# Side chains at the interface of a minibinder and a DNA repair methyltransferase

The binder covers a surface of helices and adjoining loops on methylated-DNA--protein-cysteine methyltransferase from Nitrospinota, where positively charged side chains lie beside hydrophobic ones. All structures and outcomes described here are computed from predicted interfaces, not measured.

Target sequence: MLIPLERSGSPKKLIYTTFNTPFGKTGVAVTPYGICRVVLSIQNESKFVEALKTTYHSPKKQPRQLIDIEKEFHLYFSGKLKNFSFNPDLRQGTNFQRRVWKKLTFIPFGETRSYQWLAVAIYRPKACRAVGNANGKNPTPIIIPCHRVIQKNGGLGGFTGGTHLKKYLLELEKKSNATFPY

Starting design, a 64-residue minibinder: MSLEELVEKFKKEKDQDKKHKVFIKLDKEFILEQDNLSDEEEAEVLALMLKGWKEYLKYKEKQQ

A model of the two together, with the target as the first chain:
């Protein structure tokens, strides 16, 4: 469990862990405000840490403190978890990016929405391209489900790390909802 | 209704269907008022909304 919101300032202290998923090695970083970075398929740990250092001071590896996050990722990839118990830390985003990312968090597991829907949902209906850009700059994929936004025609659009990862996530969620009662 | 009033109404409402109707209004006001919130206020409202959203989804699953 992450500590609740820290009052003001610049809490640049963060901890991280890495663990194996179907995408290879996944890196997750956390501040006192929540999960601030997820990289689904890291090249290696040192590259992940170097990327963290562009924003944060002295990233420290703390896998034991983050074991519950790792467990939830494993449950998610096994189709047994639909909602993560951890909150994202979105403070690194611009105002527009945060507006987009906050709305993404309410797209239910196993459902999809169009980029146009997202633009309308944040009261910027003419900004579909800007919304797509913000969606793609999501610092915490899976936690903030940017993969659930697709083109109106059913096309995947883009995804950081490659559209094969997006396809995998969408198929995982569809299979996990296959026994969905209605 | 102001964002603060919606937050308080959301916290107090126990009926999940009524609480979700408040959630929809809260979500709209949260988006519109984002630029007027401190980082702490924004994070607190988001955390409240995420908790309520997860509870609502669990409630809906039980009804199916």
């Amino acid at each position: 469990m992450l500590i609740p919101l820290e009052r003001s300032g610049s809490p640049k202290k963060l901890i991280y862990t890495t663990f194996n998923t179907p995408f290879g090695k996944t890196g997750v970083a956390v501040t006192p405000y929540g999960i601030c970075r997820v990289v689904l398929s890291i090249q290696n740990e040192s590259k992940f840490v170097e990327a963290l250092k562009t924003t944060y001071h002295s990233p420290k590896k703390q896998p034991r403190q983050l074991i519950d996050i790792e467990k939830e990722f494993h449950l998610y990839f096994s189709g047994k978890l639909k909602n993560f118990s951890f909150n994202p830390d979105l403070r690194q985003g611009t105002n527009f990016q945060r507006r987009v990312w906050k709305k993404l968090t309410f797209i239910p597991f196993g459902e999809t929405r169009s980029y146009q829907w997202l633009a309308v949902a944040i009261y910027r209906p003419k900004a579909c391209r800007a919304v797509g850009n913000a969606n793609g700059k999501n610092p915490t994929p899976i936690i903030i489900p940017c993969h659930r936004v697709i083109q109106k025609n059913g096309g995947l659009g883009g995804f950081t790390g490659g559209t094969h990862l997006k396809k995998y996530l969408l198929e995982l969620e569809k299979k996990s909802n296959a026994t969905f009662p209605y | 209704m102001s964002l603060e009033e919606l937050v308080e109404k959301f916290k107090k409402e126990k009926d999940q269907d009524k609480k979700h109707k408040v959630f929809i209004k809260l979500d709209k006001e949260f988006i519109l008022e984002q630029d007027n919130l401190s980082d702490e206020e924004e994070a607190e409202v988001l955390a409240l909304m995420l908790k309520g959203w997860k509870e609502y989804l669990k409630y809906k699953e039980k009804q199916q």

The target's Arg98, Arg99, Lys102 and Lys103 form a basic patch, flanked by Ile122 and Tyr123 and by Thr105, Phe106 and Pro108. A target loop running from Lys82 to Leu90 extends the site. The binder meets this surface with its second and third helices. Each mutant is compared with the working design, meaning the best sequence so far, and mutations are always in the binder.

## 1. Gln34 to Leu

Changing Gln34 to Leu sharply decreases predicted affinity. From the second helix, glutamine hydrogen-bonds to the target's Asn95 backbone and Lys102, and rests against its Arg99. The mutant cannot be placed reliably on the target, plausibly because leucine has no polar group to make those bonds.

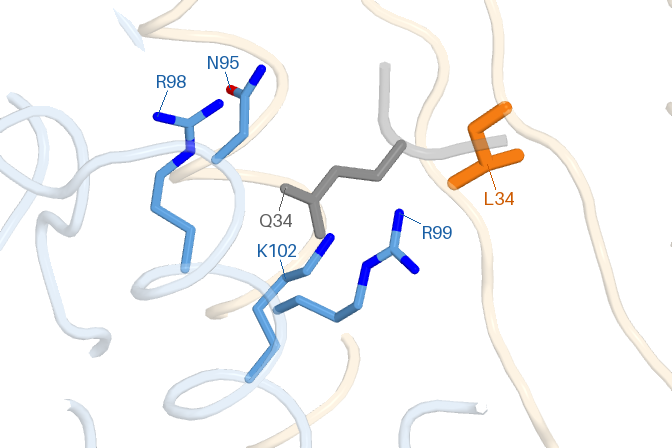
Gln34 to Leu, overlaid on the earlier pose, with the old side chain gray, the new one orange and target Asn95, Arg98, Arg99 and Lys102 blue. Throughout, dashed lines are the polar contacts of just the one model drawn; the description keeps to bonds found in a majority of the models.

## 2. Met49 to Trp

Met49 to Trp brings a large decrease in predicted affinity. The flexible methionine, on the third helix, lies against target Phe106. With tryptophan no dependable complex emerges, suggesting that a bulky, rigid ring fits poorly here.

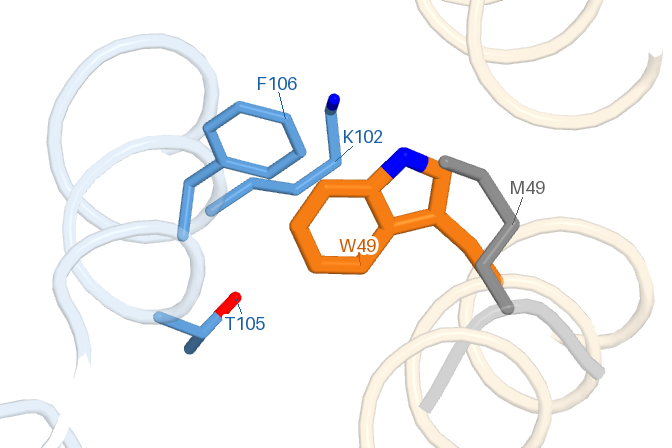
Met49 to Trp beside target Lys102, Thr105 and Phe106.

## 3. Leu46 to Tyr

With Leu46 changed to Tyr, predicted affinity increases greatly. Leucine, on the third helix, contacts only target Phe106. Tyrosine keeps that contact, reaches the target's Pro88, Leu90, Lys102 and Thr105, and hydrogen-bonds to the threonine. It probably fills the space between loop and helix better while offering a polar partner. Elsewhere, binder Asp35 gains a salt bridge to target Arg99, and binder Leu50 loses touch with target Phe106. This mutant becomes the working design.

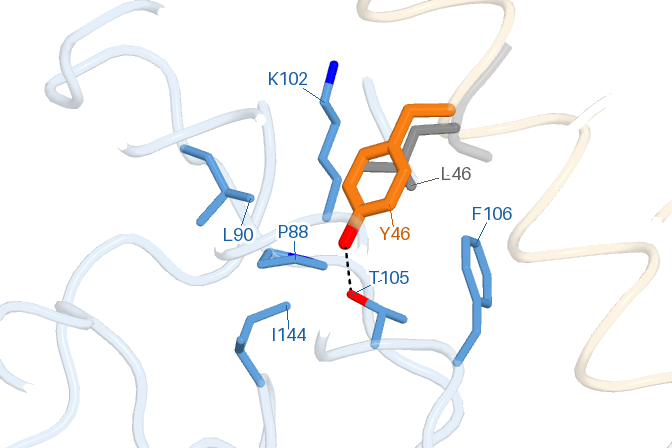
Leu46 to Tyr among target Pro88, Leu90, Lys102, Thr105, Phe106 and Ile144.

## 4. Leu32 to Tyr, Glu40 to Ser, Leu50 to Lys

Together, Leu32 to Tyr, Glu40 to Ser and Leu50 to Lys decrease predicted affinity. Tyr32 only grazes target Tyr123, against which leucine sits, and position 40 has no lasting contact either way. Lys50 stays against target Thr105 and hydrogen-bonds to the target's Asn87 and Phe86 backbone. However, binder Tyr46 loses target Leu90, and binder Lys54 loses its bond to the target's Phe84 backbone. These losses may outweigh the gains, though no single mutation can be blamed.

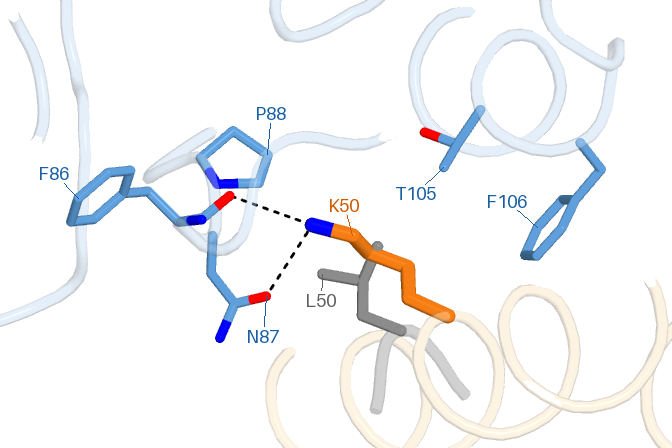
Leu50 to Lys with target Phe86, Asn87, Pro88, Thr105 and Phe106.

## 5. Gln34 to Tyr

Predicted affinity decreases steeply on changing Gln34 to Tyr, and the binder's placement becomes uncertain. Tyrosine can form hydrogen bonds, but its long, rigid side chain probably cannot reproduce glutamine's links to target Asn95 and Lys102. Taken with the leucine result, this points to a need for the amide's particular geometry.

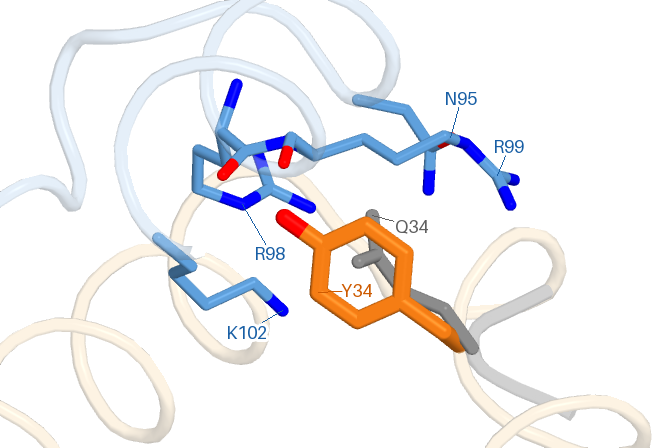
Gln34 to Tyr, overlaid on the earlier pose, near target Asn95, Arg98, Arg99 and Lys102.

## 6. Lys28 to Ile, Glu61 to Thr, Gln64 to Tyr

Combining Lys28 to Ile, Glu61 to Thr and Gln64 to Tyr decreases predicted affinity. Ile28 sits more fully against target Tyr123 than lysine does. Thr61 gives up faint contacts with target Lys82 and Tyr182, and position 64 brushes target Tyr182 instead of Pro181. These small shifts do not clearly explain the result.

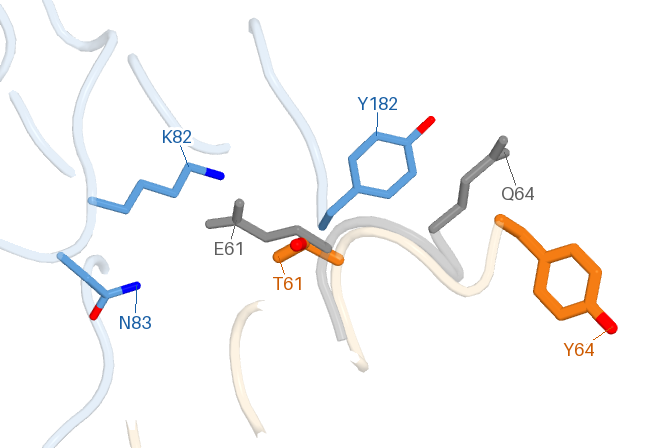
Gln64 to Tyr and Glu61 to Thr near target Lys82, Asn83 and Tyr182.

## 7. Phe23 to Tyr, Ala43 to Val, Tyr46 to Ser

Phe23 to Tyr, Ala43 to Val and Tyr46 to Ser greatly decrease predicted affinity, leaving no trustworthy pose. In the working design, Phe23 leans on target Phe106, Ala43 skims target Leu2, and Tyr46 spans the target's loop and helix. Shrinking that tyrosine to serine is a likely cause, but the mutations are not separated.

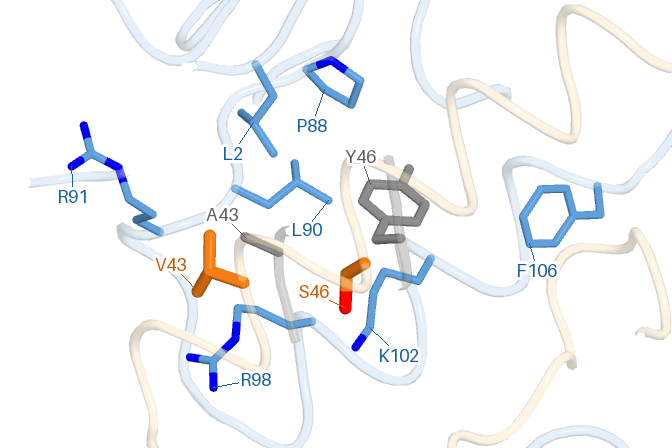
Tyr46 to Ser and Ala43 to Val, overlaid on the earlier pose, with target Leu2, Pro88, Leu90, Arg91, Arg98, Lys102 and Phe106.

## 8. Phe30 to Asn

Changing Phe30 to Asn increases predicted affinity. Phenylalanine, on the second helix, lies along target Lys102, whereas asparagine hardly reaches it. A small polar residue may be comfortable beside this charged patch, but the contacts do not explain the gain. Asn30 joins Tyr46 in the working design.

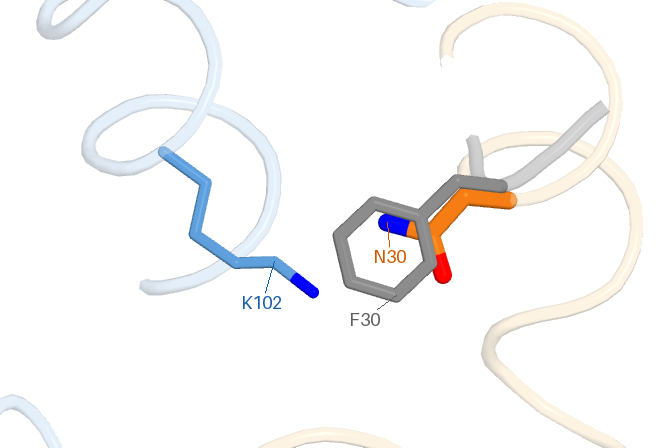
Phe30 to Asn beside target Lys102.

## 9. Glu42 to Ile, Glu44 to Lys, Tyr46 to Ile

A large decrease in predicted affinity follows Glu42 to Ile, Glu44 to Lys and Tyr46 to Ile. Glu42's salt bridges to target Arg98 and Lys102 disappear, as does Glu44's contact with target Met1. The binder adopts a different pose, with Ile42 against target Lys13 and Ile46 against target Leu14, Ile15, Thr31 and Pro32. Removing several anchors together seems to dislodge it from its site.

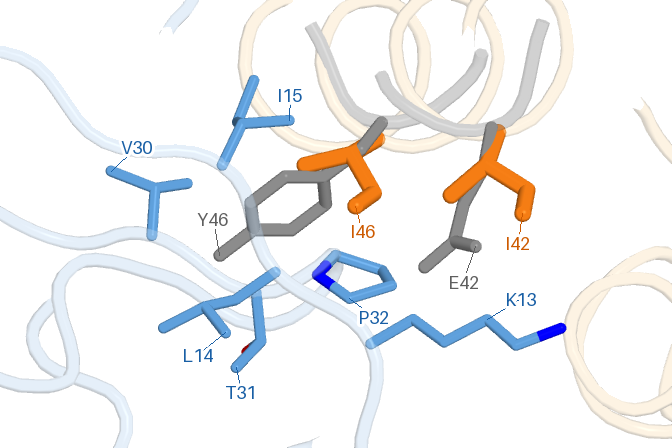
Tyr46 to Ile and Glu42 to Ile, with the old binder overlaid on the new pose, near target Lys13, Leu14, Ile15, Val30, Thr31 and Pro32.

## 10. Gln34 to Leu, Glu42 to Phe, Leu50 to Ile

With Gln34 to Leu, Glu42 to Phe and Leu50 to Ile, predicted affinity decreases sharply and the complex is poorly defined. Hydrophobic groups replace polar partners of target Asn95, Arg98 and Lys102, while the side chain against target Asn87 and Thr105 changes shape. Gln34 to Leu is already damaging alone in the starting design, so this says little about the other mutations.

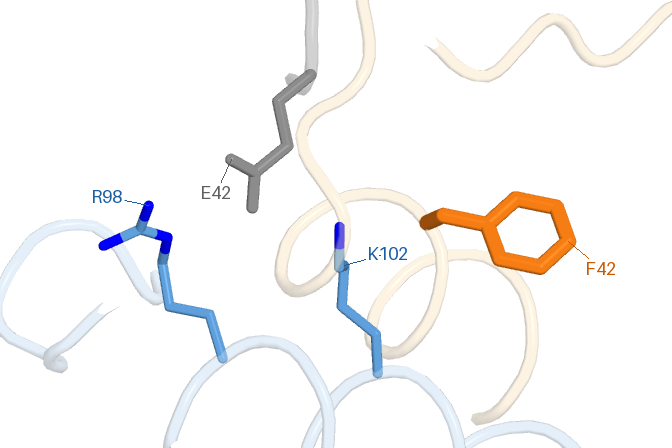
Glu42 to Phe, overlaid on the earlier pose, beside target Arg98 and Lys102.

## 11. Phe23 to Met, Leu50 to Ile, Trp53 to Met

Predicted affinity decreases greatly with Phe23 to Met, Leu50 to Ile and Trp53 to Met, and no convincing pose is found. Binder Phe23 and Trp53 normally both press on target Phe106, with Trp53 also covering target Pro108. Losing these aromatic rings may undo that cluster, although the change at position 50 could contribute.

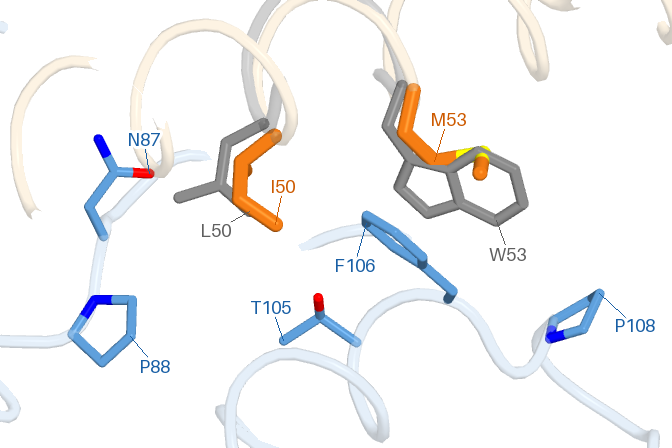
Leu50 to Ile and Trp53 to Met with target Asn87, Pro88, Thr105, Phe106 and Pro108.

## 12. Ile31 to Thr

Ile31 to Thr causes a steep decrease in predicted affinity. Isoleucine, on the second helix, nestles among target Arg99, Ile122 and Tyr123, while the mutant has no reliable placement. Threonine is smaller and more polar, and the remaining contacts of this working design may be unable to offset the lost hydrophobic surface.

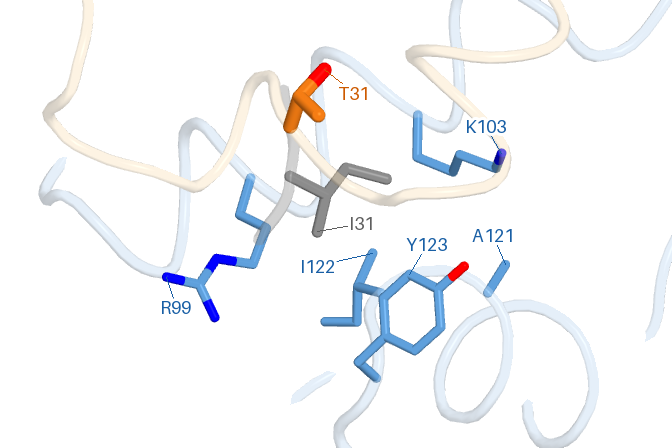
Ile31 to Thr, overlaid on the earlier pose, among target Arg99, Lys103, Ala121, Ile122 and Tyr123.

## 13. Glu42 to Arg

Switching Glu42 to Arg strongly decreases predicted affinity. Glutamate, on the third helix, pairs with target Arg98 and Lys102, whereas arginine finds no stable partner, probably because like charges repel. The disruption spreads: binder Gln34 loses its bonds to the target's Asn95 backbone and Lys102, and binder Asp35 loses its salt bridge to target Arg99.

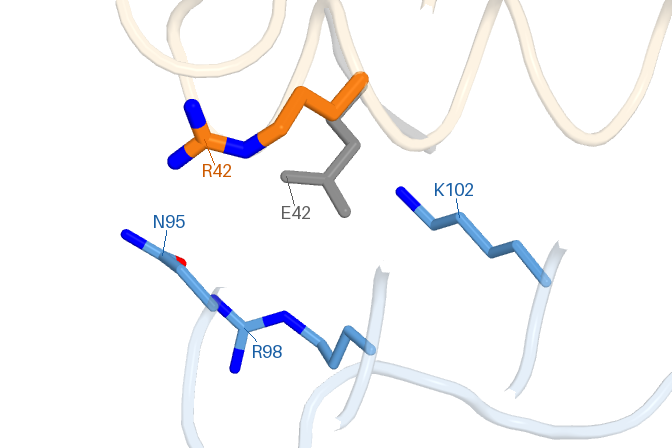
Glu42 to Arg near target Asn95, Arg98 and Lys102.

## 14. Tyr46 to Glu

Changing Tyr46 to Glu greatly decreases predicted affinity and leaves the binding mode uncertain. Although target Lys102 is close, tyrosine's partners include the target's nonpolar Pro88, Leu90 and Phe106. A carboxylate is probably costly to bury there and cannot replace the ring's broad surface.

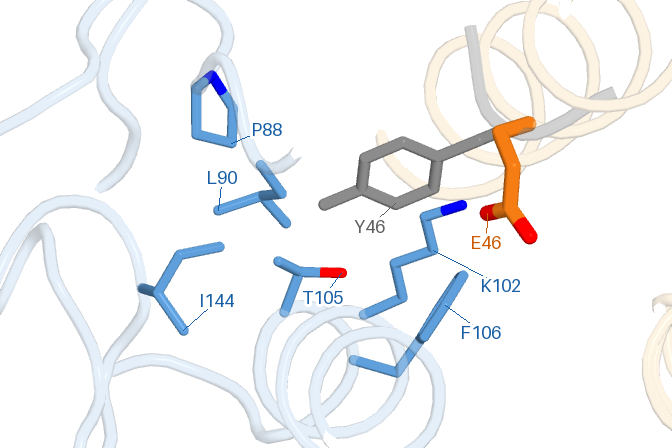
Tyr46 to Glu among target Pro88, Leu90, Lys102, Thr105, Phe106 and Ile144.

## 15. Trp53 to Tyr

Predicted affinity decreases with Trp53 to Tyr. Tyrosine still rests on target Phe106 and adds a hydrogen bond to its backbone, but no longer covers target Pro108. Binder Leu50 also loses contact with target Thr105. The new bond apparently does not repay the lost packing.

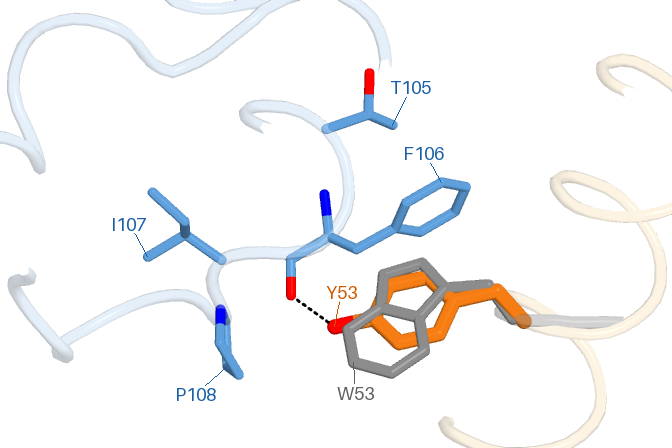
Trp53 to Tyr beside target Thr105, Phe106, Ile107 and Pro108.

## 16. Glu44 to Val

Glu44 to Val produces a large decrease in predicted affinity. Glutamate, on the third helix, touches target Met1 and hydrogen-bonds to its backbone, while valine makes no persistent contact. Binder Gln34 also loses bonds to the target's Asn95 backbone and Lys102, and binder Asp35 its salt bridge to target Arg99. Because chain ends are often mobile, this wider loosening may matter more than the local loss.

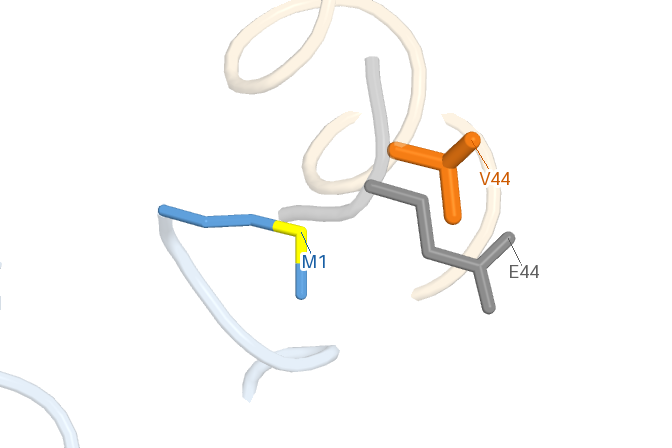
Glu44 to Val near target Met1.

## 17. Trp53 to Ile

On changing Trp53 to Ile, predicted affinity decreases sharply, and the binder cannot be positioned with any certainty. Isoleucine is probably too small to span target Phe106 and Pro108. The order of tryptophan, then tyrosine, then isoleucine suggests that this position rewards a broad aromatic face.

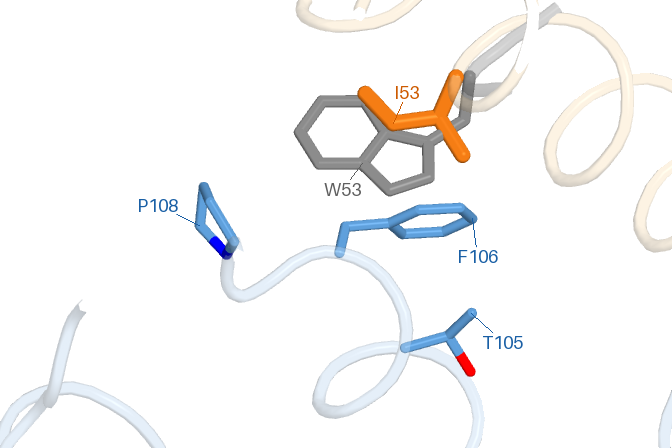
Trp53 to Ile, overlaid on the earlier pose, with target Thr105, Phe106 and Pro108.

## 18. Asn30 to Phe, Ile31 to Thr, Lys54 to Arg

Together, Asn30 to Phe, Ile31 to Thr and Lys54 to Arg increase predicted affinity. Phe30 again lies along target Lys102. Thr31 keeps contact with target Ile122 and Tyr123, hydrogen-bonds to target Lys103, and bonds through its own backbone to target Arg99. On the third helix, Arg54 retains lysine's bonds to the target's Asn87 and Phe84 backbone, and adds the backbones of target Ser85 and Phe86, as suits a broad guanidinium group. Binder Asp39 gains a salt bridge to target Arg98, while binder Leu50 loses target Thr105.

Thr31 alone is strongly unfavorable, and Phe30 ranks below Asn30 in the eighth mutant, so either Arg54 compensates or these positions depend on one another. No mutant separates those possibilities. All three mutations are carried forward.

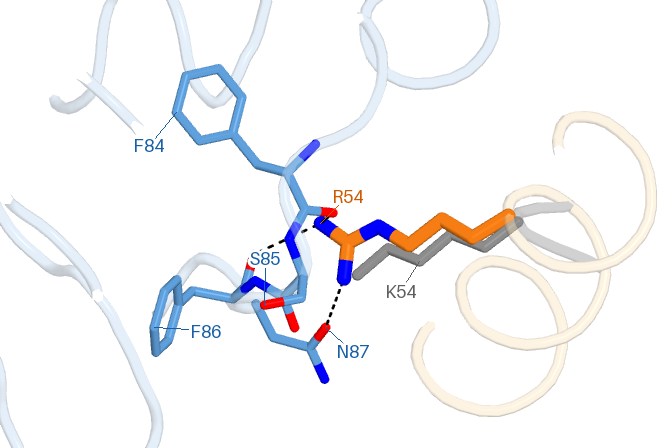
Lys54 to Arg with target Phe84, Ser85, Phe86 and Asn87.

## The best design and what the target favors

The last mutant is the best overall: MSLEELVEKFKKEKDQDKKHKVFIKLDKEFTLEQDNLSDEEEAEVYALMLKGWREYLKYKEKQQ

It differs from the start by Ile31 to Thr, Leu46 to Tyr and Lys54 to Arg. Its predicted affinity is far higher, and its interface is modelled with confidence.

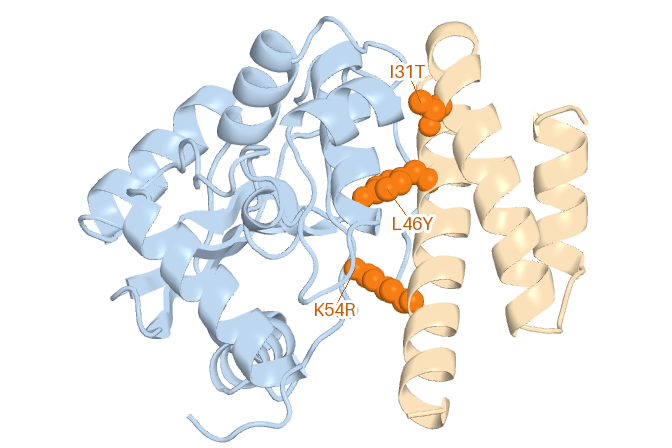
The final complex, with the target pale blue, the binder pale orange and side chains that differ from the start as orange spheres.

Around target Phe106, the predictions favor large aromatic side chains: binder Tyr46 reaching toward target Pro88 and Thr105, and binder Trp53 covering target Pro108, supported by the binder's Phe23 and flexible Met49. At the basic patch they favor acidic binder residues, especially Glu42, alongside the amide of Gln34. They also favor keeping binder Glu44 near the target's amino terminus. In the best combination, binder Arg54 bonds to the target's loop backbone and binder Thr31 and Leu32 meet target Tyr123, though the preferences at binder positions 30 and 31 may depend on context.

For the binder, the predictions argue against positive charge at 42, leucine or tyrosine at 34, valine at 44, tryptophan at 49, and smaller or charged replacements for the ring at 46 or smaller ones at 53.